Walking through a designed binder for the urease accessory protein UreE

The surface covered here is a patch of strands and loops on UreE from Prochlorococcus marinus, a protein whose family delivers nickel to the enzyme urease. The patch mixes greasy side chains with charged ones, and parts of its backbone are open to hydrogen bonds. The binder is a 93-residue minibinder that meets it with two helices. The structures, and every gain, loss or tie described below, are computational estimates, not measurements. Whether any of these designs binds in reality is unknown.

Target sequence: MRMNKQIVVTDWIKEKPRLGSFLKLTLTSDERKILRGKRLTDCDQEIILQLPRNGKLNDGDILSTNESNFYVEIIAKTEDLIEISSNSKNELIKTAYHLGNRHVEVEIEEDILLTKSDYVIENMLKNFKVDIVNTQKKFSPEKGAHSHD
Starting binder sequence: GKTQLDKLIEIFNKRNNAIAEAISKVDPSVVDAAMAIFNKFYDRQVKIVEKVEAREERGEGISEELLKEIKQLMKEEDEFLELLRELGRLAQQ

The two are predicted to dock like this:
């Protein structure tokens, strides 16, 4: 079998090209941390990620390839999340602080926090003055202090 | 608001995605040739888009000559796509 014309994903581009073939790649938040290796696009096209290690994949990213007419569009996969809310922004801030202190990945939005569904975290949150709801949403967690390395 | 240029680009991109999907389903032995042919169609699309854009910047619509170029390209793309889909069906057998 000849595999020598593989689509190799090499870099981010700042503006979506007007014209081309745009391969969609739907990835979980954990999968978006991995910048090298084989992936299967949403249409079952095999691609090879060879991105620089100093980047990360975000929802909506457009990536260039070794084939001038092929691009990859990153789509954040819907994941099982806990949505955390409160009538008090102070209670949300305290909750975010405690989750951060435990190294739990959190997405911070204006009126809610999101984190991955986890039974241990759900039980811990019962001790806080917040409401929790299980939901399915795209997850874009805040960058932690260790990411500055 | 979408312009004629915007609509043409959307049409080309939809066709490009269909061709890419069809290529993903053919036997690996023909992928290199199929990709080369696809790239030539892409180059022709780029040139047509540039011509349409230049005319729109002058306040002009798609000329009869340019329309003939577009129709010929799309006919050739349709024939290519039909061949790819037949090859893909044979590869699934």
């Amino acid at each position: 079998m000849r595999m020598n014309k593989q689509i190799v994903v090499t870099d981010w581009i700042k503006e979506k090209p007007r014209l081309g073939s745009f391969l969609k790649l739907t990835l979980t938040s954990d999968e978006r941390k991995i910048l090298r290796g084989k992936r299967l696009t949403d249409c079952d096209q095999e691609i090879i990620l060879q991105l620089p290690r100093n980047g990360k994949l975000n929802d909506g990213d457009i990536l260039s390839t070794n084939e001038s007419n092929f691009y990859v569009e990153i789509i954040a996969k819907t994941e099982d999340l806990i949505e955390i809310s409160s009538n008090s922004k102070n209670e949300l801030i305290k909750t975010a602080y405690h989750l951060g202190n435990r190294h739990v990945e959190v997405e911070i939005e204006e009126d809610i926090l999101l984190t991955k569904s986890d039974y241990v975290i759900e039980n811990m949150l019962k001790n806080f003055k917040v409401d929790i709801v299980n939901t399915q949403k795209k997850f874009s967690p805040e960058k932690g202090a260790h990411s500055h390395d | 608001g979408k312009t004629q240029l915007d609509k043409l680009i959307e049409i080309f991109n939809k066709r490009n995605n269909a061709i890419a999907e069809a290529i993903s389903k053919v036997d690996p032995s023909v992928v290199d040739a199929a990709m080369a042919i696809f790239n030539k169609f892409y180059d022709r699309q780029v040139k047509i888009v540039e011509k349409v854009e230049a005319r729109e910047e002058r306040g002009e619509g798609i000329s009869e000559e340019l329309l003939k170029e577009i129709k010929q390209l799309m006919k050739e793309e349709d024939e290519f796509l039909e061949l790819l889909r037949e090859l893909g069906r044979l590869a699934q057998q």

In the starting model, binder helix 1 runs along target residues R18 to F22, with N13, N16 and N17 hydrogen-bonding to target backbone. Helix 2 adds F38 and Y42 against the same region, M35 against target E67 and F70, D32 near target K5, and E53 in a salt bridge with target R18. Each mutant below is compared with the parent sequence, meaning the best design so far.

1. After N to Q at position 16 and A to V at position 20, the binder is predicted to bind much more loosely. In the parent, N16 on helix 1 hydrogen-bonded to the backbone of target G20 and lay against G20 and S21; Q16 only grazed S21. V20 kept A20's contact with target F70. The longer glutamine may fit poorly beside G20, but the mutations came together. The parent sequence stayed.

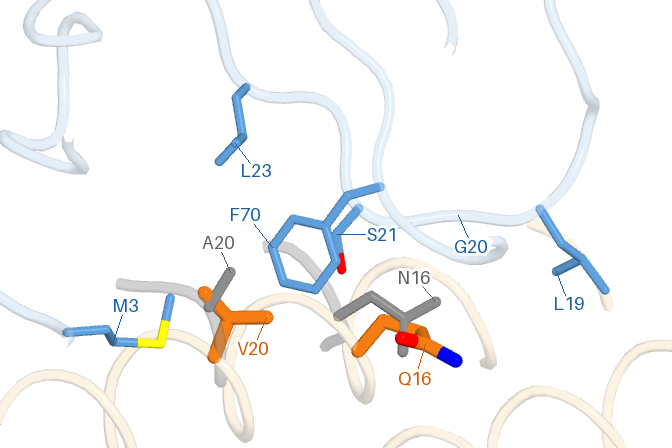
N to Q at position 16 and A to V at position 20, old side chains gray and new ones orange, near target residues G20, S21 and F70 in blue. In every panel, a dashed line is a polar contact in that particular model; only those that persist from model to model count as bonds in the text.

2. Judged against the parent sequence, the mutant with N to I at position 13, D to Y at position 32 and Q to I at position 45 has a predicted hold on the target that is far looser. N13, on helix 1, had hydrogen-bonded to the backbone of target R18 and G20 while touching L19 and F22. D32 had rested on target K5, and Q45 had only brushed L19. The model found no reliable placement for the mutant. Isoleucine's side chain cannot hydrogen-bond, which may have contributed. The parent was unchanged.

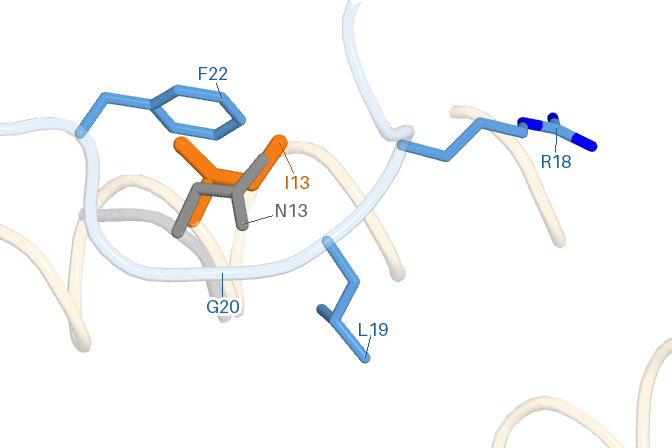
N to I at position 13, near target residues R18, L19, G20 and F22.

3. Our model suggests that N to S at position 13, D to E at position 32 and E to S at position 53 together greatly hinder recognition of the target. Again the binder could not be placed with confidence, so no new contacts can be read. At stake were N13's backbone hydrogen bonds, D32's contact with target K5 and E53's salt bridge with target R18. Serine has no charge to keep that salt bridge, a likely but unproven part of the loss. The parent carried on unaltered.

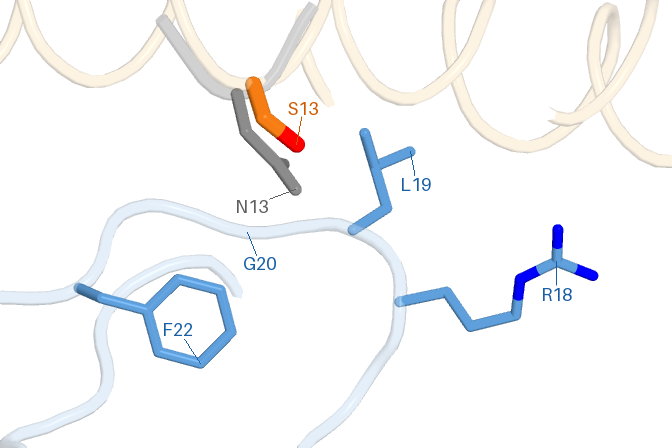
N to S at position 13, near target residues R18, L19, G20 and F22.

4. With N to V at position 16, M to E at position 35 and V to M at position 46, the overall complex seems far more loosely bound in the model. M35, on helix 2, had sat against target E67 and F70, and V46 against target L19, while N16 held the G20 backbone. The mutant gave no dependable pose. A glutamate at 35 would bring negative charge towards E67, a plausible source of repulsion, though three mutations were mixed here. None was kept.

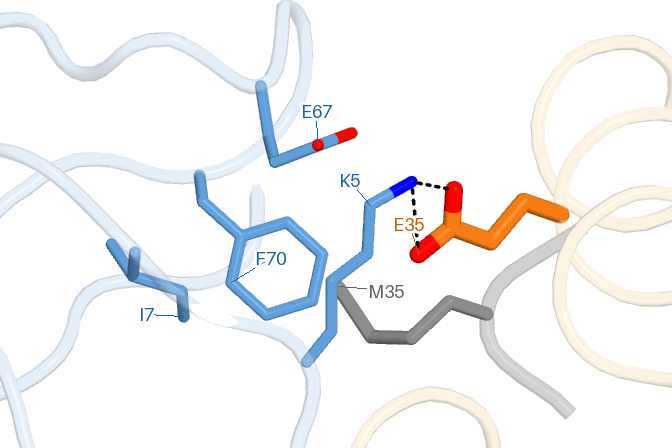
M to E at position 35, near target residues K5, I7, E67 and F70.

5. The mutant with F to L at position 12 and Q to E at position 45 is predicted to keep its affinity, roughly matching the parent. L12 rested on target L19 just as F12 had, and E45 brushed the same residue as Q45. N16 lost its hydrogen bond to the G20 backbone. One greasy side chain replacing another probably preserved the contact with L19. With no gain, the parent sequence remained.

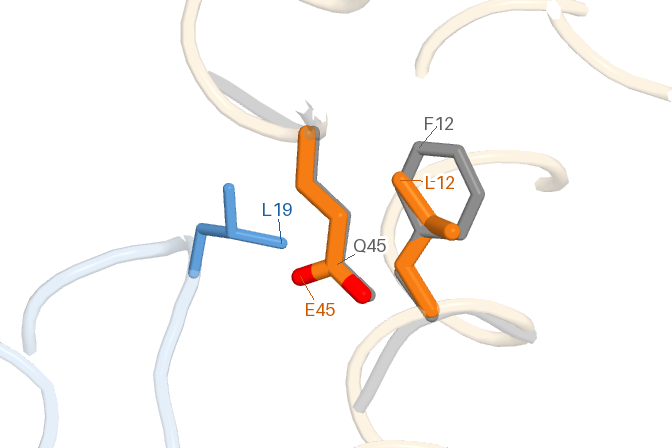
F to L at position 12 and Q to E at position 45, near target residue L19.

6. After F to Y at position 12 and N to Q at position 13, the binder is predicted to bind much more loosely. F12 had covered target L19, and N13 had held the backbone of R18 and G20. No trustworthy arrangement emerged for the mutant. Glutamine can still hydrogen-bond, so its extra length may matter, but the pair cannot be separated. The parent stood.

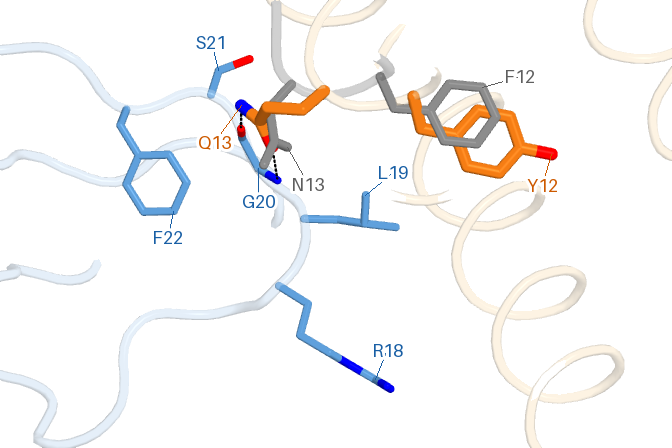
F to Y at position 12 and N to Q at position 13, near target residues R18, L19, G20 and F22.

7. Judged against the parent sequence, the mutant with A to L at position 20, F to Y at position 38 and V to P at position 46 has a much looser predicted hold on the target. A20 and F38 had both touched target F70, F38 had also touched S21, and V46 had met L19. The model could not position this mutant reliably. Proline tends to disrupt helices, and position 46 lies within helix 2, so that is one suspect among three. The parent was retained.

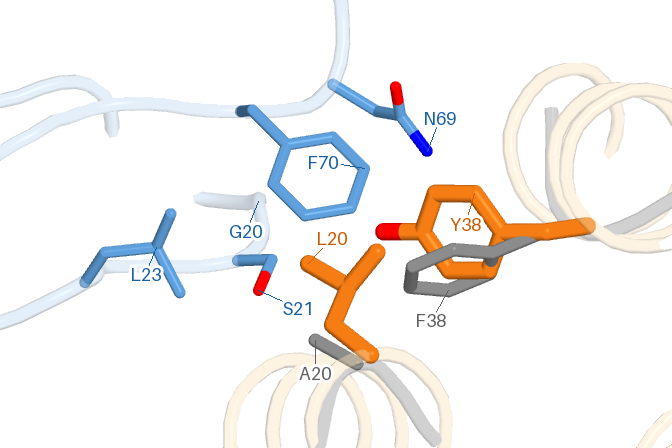
A to L at position 20 and F to Y at position 38, with the mutant laid onto the parent's pose, near target residues S21, N69 and F70.

8. Our model suggests that N to P at position 13 with D to E at position 32 hinders recognition of the target. P13 still touched target L19 and F22 but lost N13's hydrogen bonds to the backbone of R18 and G20, which its side chain cannot make. E32 stayed against target K5. Elsewhere, N16 and Y42 lost backbone hydrogen bonds, while S24 gained one to C43 and V49 reached L19. The parent was kept.

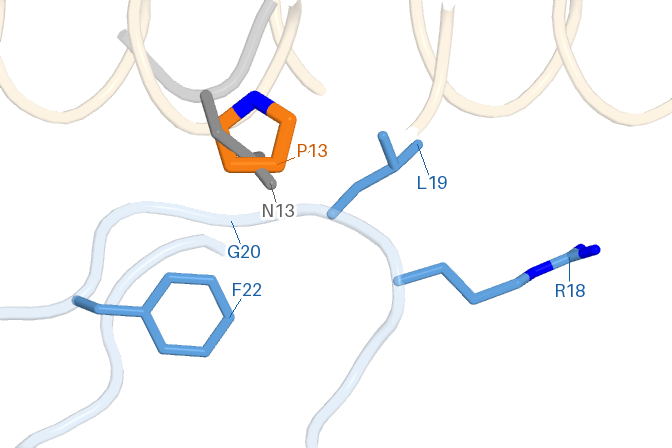
N to P at position 13, near target residues R18, L19, G20 and F22.

9. With N to Y at position 13, the overall complex seems far more loosely bound in the model. This mutation was made alone, so the predicted loss belongs to it. N13's paired hydrogen bonds to the backbone of target R18 and G20 were at risk, and no confident placement replaced them. Tyrosine is much bulkier than asparagine and may not fit. The parent held its place.

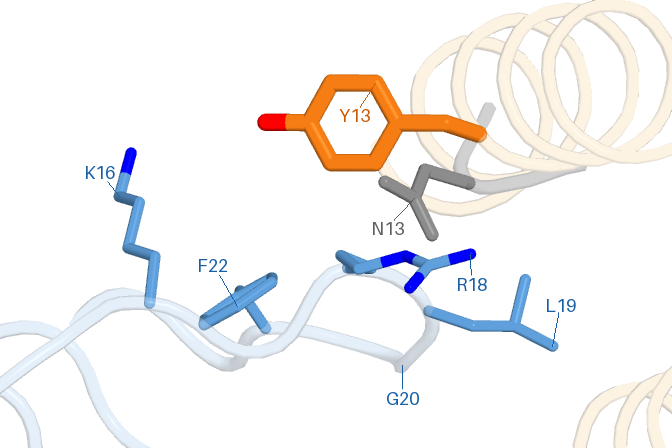
N to Y at position 13, near target residues K16, R18, L19, G20 and F22.

10. The mutant with D to S at position 32 and Q to F at position 45 is predicted to lose much of its affinity. D32 had lain against target K5, and Q45 had only skimmed L19. The pose was too uncertain to show what replaced them. Serine removes a negative charge close to a lysine, which may have hurt, but F45 could equally be responsible. The parent was not changed.

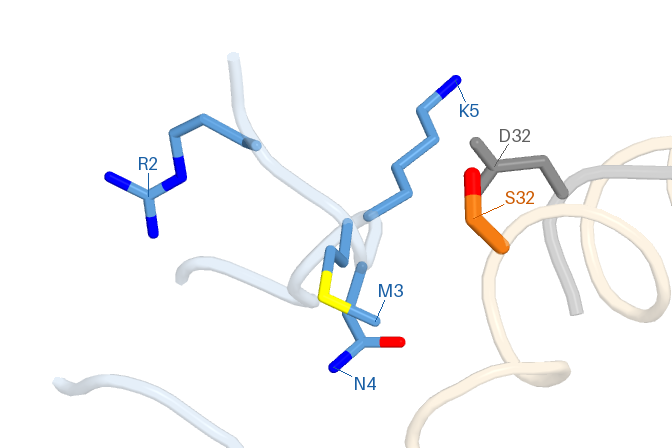
D to S at position 32, near target residues R2, M3, N4 and K5.

11. After S to Y at position 24 and P to E at position 28, the binder is predicted to bind more tightly. S24, on helix 1, had touched only target Q45; Y24 reached K5, I7, Q45 and F70 and hydrogen-bonded to E67. In the loop between the helices, P28 had grazed target R2, while E28 lay against M3. D32 also gained a salt bridge with K5, though F38 lost S21 and N39 lost its hydrogen bond to S68. Tyrosine's large aromatic ring probably helped by covering more surface, but the two were not tested apart. Both mutations were carried forward in a new parent.

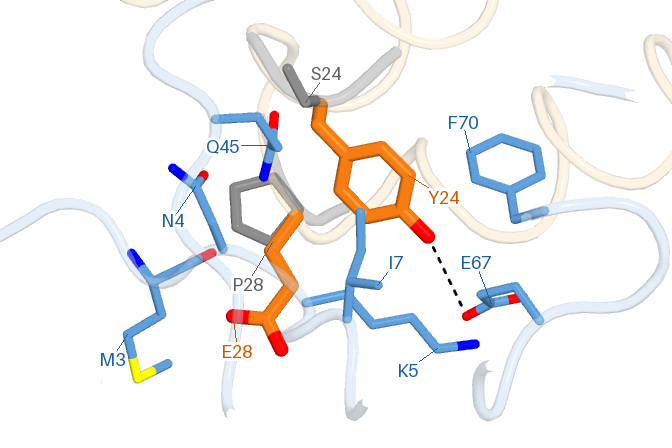
S to Y at position 24 and P to E at position 28, with the old binder laid onto the new pose, near target residues K5, I7, Q45, E67 and F70.

12. Judged against the parent sequence, the mutant with A to G at position 20, F to Y at position 38 and Y to V at position 42 has a firmer predicted hold on the target. F38 had touched target F70; Y38 hydrogen-bonded to the backbone of S21 and N69. G20 of the binder barely met the target, V42 kept N69 but gave up L19 and G20, and N16 lost its backbone hydrogen bond. Tyrosine's hydroxyl, absent from phenylalanine, may account for some of the gain, but the three cannot be untangled. All three joined the parent.

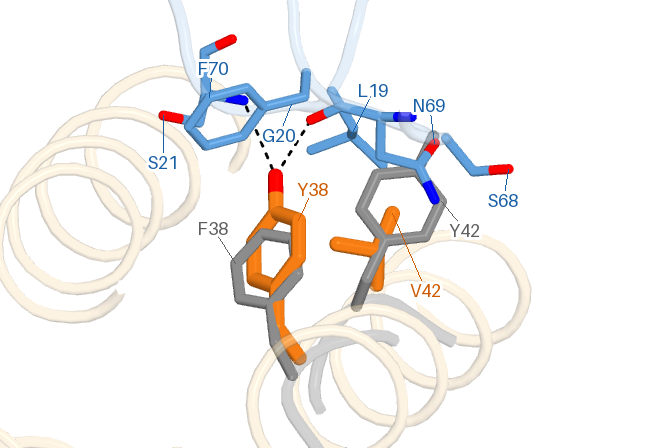
F to Y at position 38 and Y to V at position 42, near target residues L19, G20, S21, N69 and F70.

13. Our model suggests that N to Q at position 16 greatly hinders recognition of the target. In the current parent, N16 lay against target G20. Q16 lost that contact, though its own backbone hydrogen-bonded to S21 and Y38 gained contacts with S21 and F70. The listed contacts do not explain so large a drop; glutamine's extra length is only a possible cause. The parent stayed as it was.

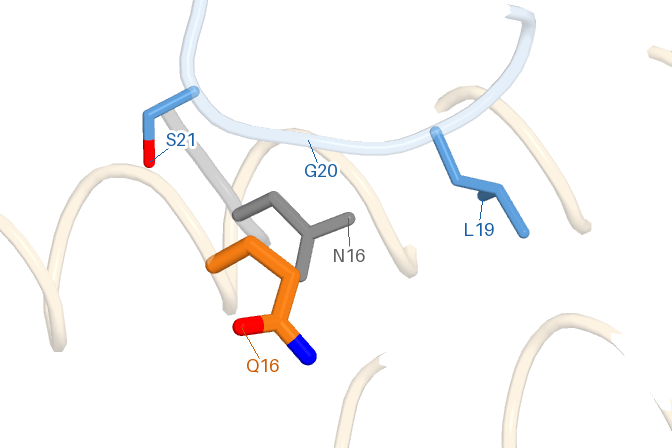
N to Q at position 16, near target residues L19, G20 and S21.

14. With E to V at position 21, the overall complex seems about as tightly bound in the model. Both E21 and V21, on helix 1, rested against target C43. The binder's D32 lost a salt bridge with target R2, without a clear penalty. The site apparently tolerates the loss of charge. The mutation was not carried forward.

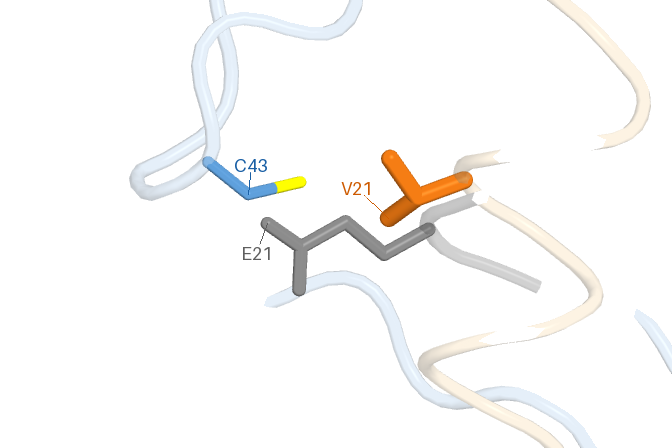
E to V at position 21, near target residue C43.

15. The mutant with N to D at position 13 and Y to F at position 38 is predicted to lose affinity. D13 only skimmed target G20 and F22, without N13's hydrogen bonds to the backbone of R18 and G20. F38 regained contact with S21 and F70 but lost Y38's hydrogen bonds to the backbone of S21 and N69. Fewer polar contacts plausibly explain the loss, though not which mutation mattered more. The parent kept N13 and Y38.

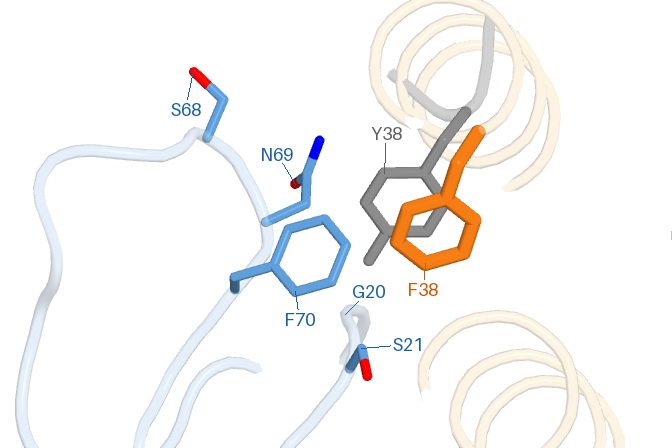
Y to F at position 38, near target residues G20, S21, S68, N69 and F70.

16. After M to K at position 35, the binder is again predicted to bind more tightly. M35 had touched target E67 and F70. K35 gave up F70 but formed a salt bridge with E67 and hydrogen-bonded to the backbone of N4. Nearby, V26 and E28 gained hydrogen bonds from their own backbones to target K5 and N4, while Y24 lost its hydrogen bond to E67. Opposite charges meeting at E67 probably favored lysine. This single mutation entered the parent.

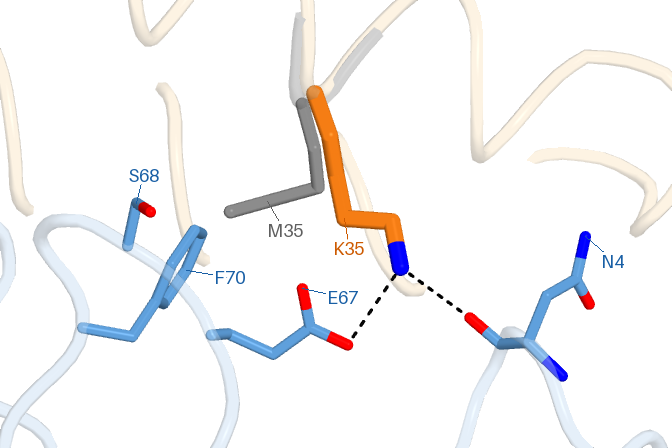
M to K at position 35, near target residues N4, E67, S68 and F70.

17. Judged against the parent sequence, the mutant with L to K at position 5 and E to Y at position 21 has a predicted hold on the target that is neither clearly firmer nor looser. L5 had barely met target R18, and K5 of the binder placed a like charge near it. Y21 still touched target C43. I9 and Q45 gained contact with L19 while V49 lost it. These small exchanges may have balanced out. The parent was left alone.

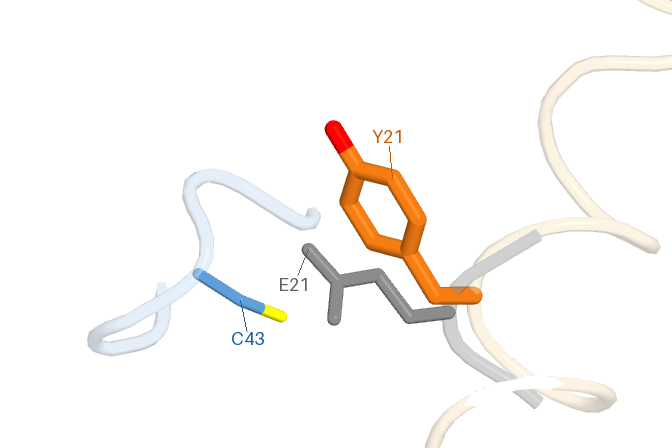
E to Y at position 21, near target residue C43.

18. Our model suggests that K to S at position 25 with V to E at position 46 does not noticeably affect recognition of the target. S25 brushed target K5 as lightly as K25 had, and E46 stayed against L19 where V46 had been. The unchanged contacts fit the unchanged prediction. Neither mutation was adopted.

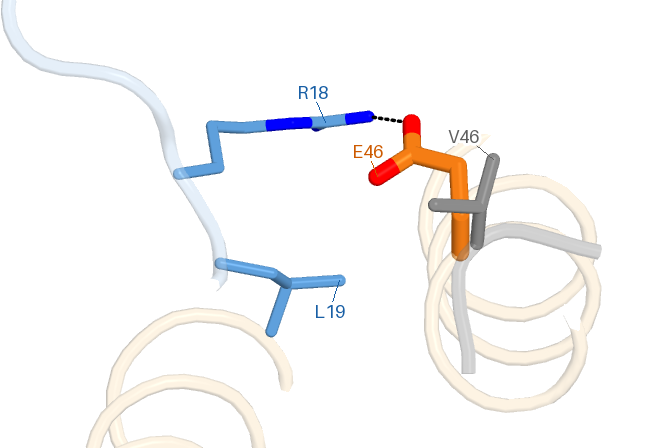
V to E at position 46, near target residues R18 and L19.

The best design overall was therefore the parent from mutant 16, which combines S to Y at position 24, P to E at 28, A to G at 20, F to Y at 38, Y to V at 42 and M to K at 35. It is predicted to bind far better than the starting design, and its modelled interface is confident.

Final binder sequence: GKTQLDKLIEIFNKRNNAIGEAIYKVDESVVDAAKAIYNKFVDRQVKIVEKVEAREERGEGISEELLKEIKQLMKEEDEFLELLRELGRLAQQ

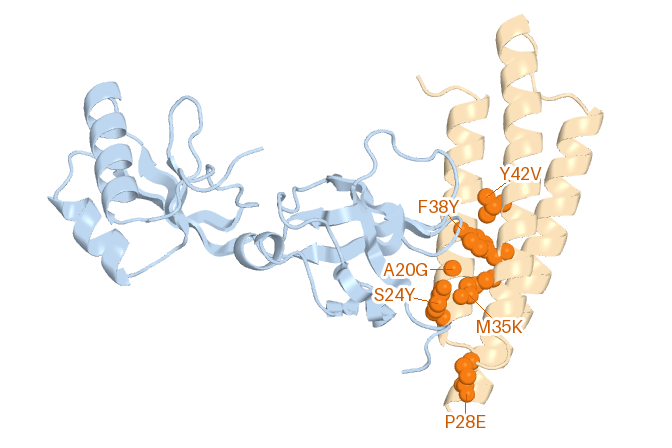
The whole final complex, with the target pale blue, the binder pale orange and the side chains that differ from the start shown as orange spheres.

What this target wants from a binder, as far as the predictions go, is a polar grip on its exposed backbone, set among greasy and charge-matched contacts. Asparagine is favored at binder position 13, facing target R18 and G20: all six replacements were predicted to do worse, although only tyrosine was tried alone. Asparagine is also favored at 16, where even glutamine by itself was costly. Position 24 appears to suit a large aromatic side chain near K5, I7, Q45 and F70, and 38 a tyrosine that can reach the backbone of S21 and N69, though both gains came in combinations. Position 35 has the clearest charge lesson: lysine, tested alone, suits E67, while glutamate looks best avoided, though it was tried only alongside other mutations. An acid at 32, near K5, looks prudent but was never tested alone. Positions 12 and 46 meet L19, and each accepted a change, to leucine and to glutamate respectively. Position 21, beside C43, tolerated valine and tyrosine, so it seems a poor place to look for large gains.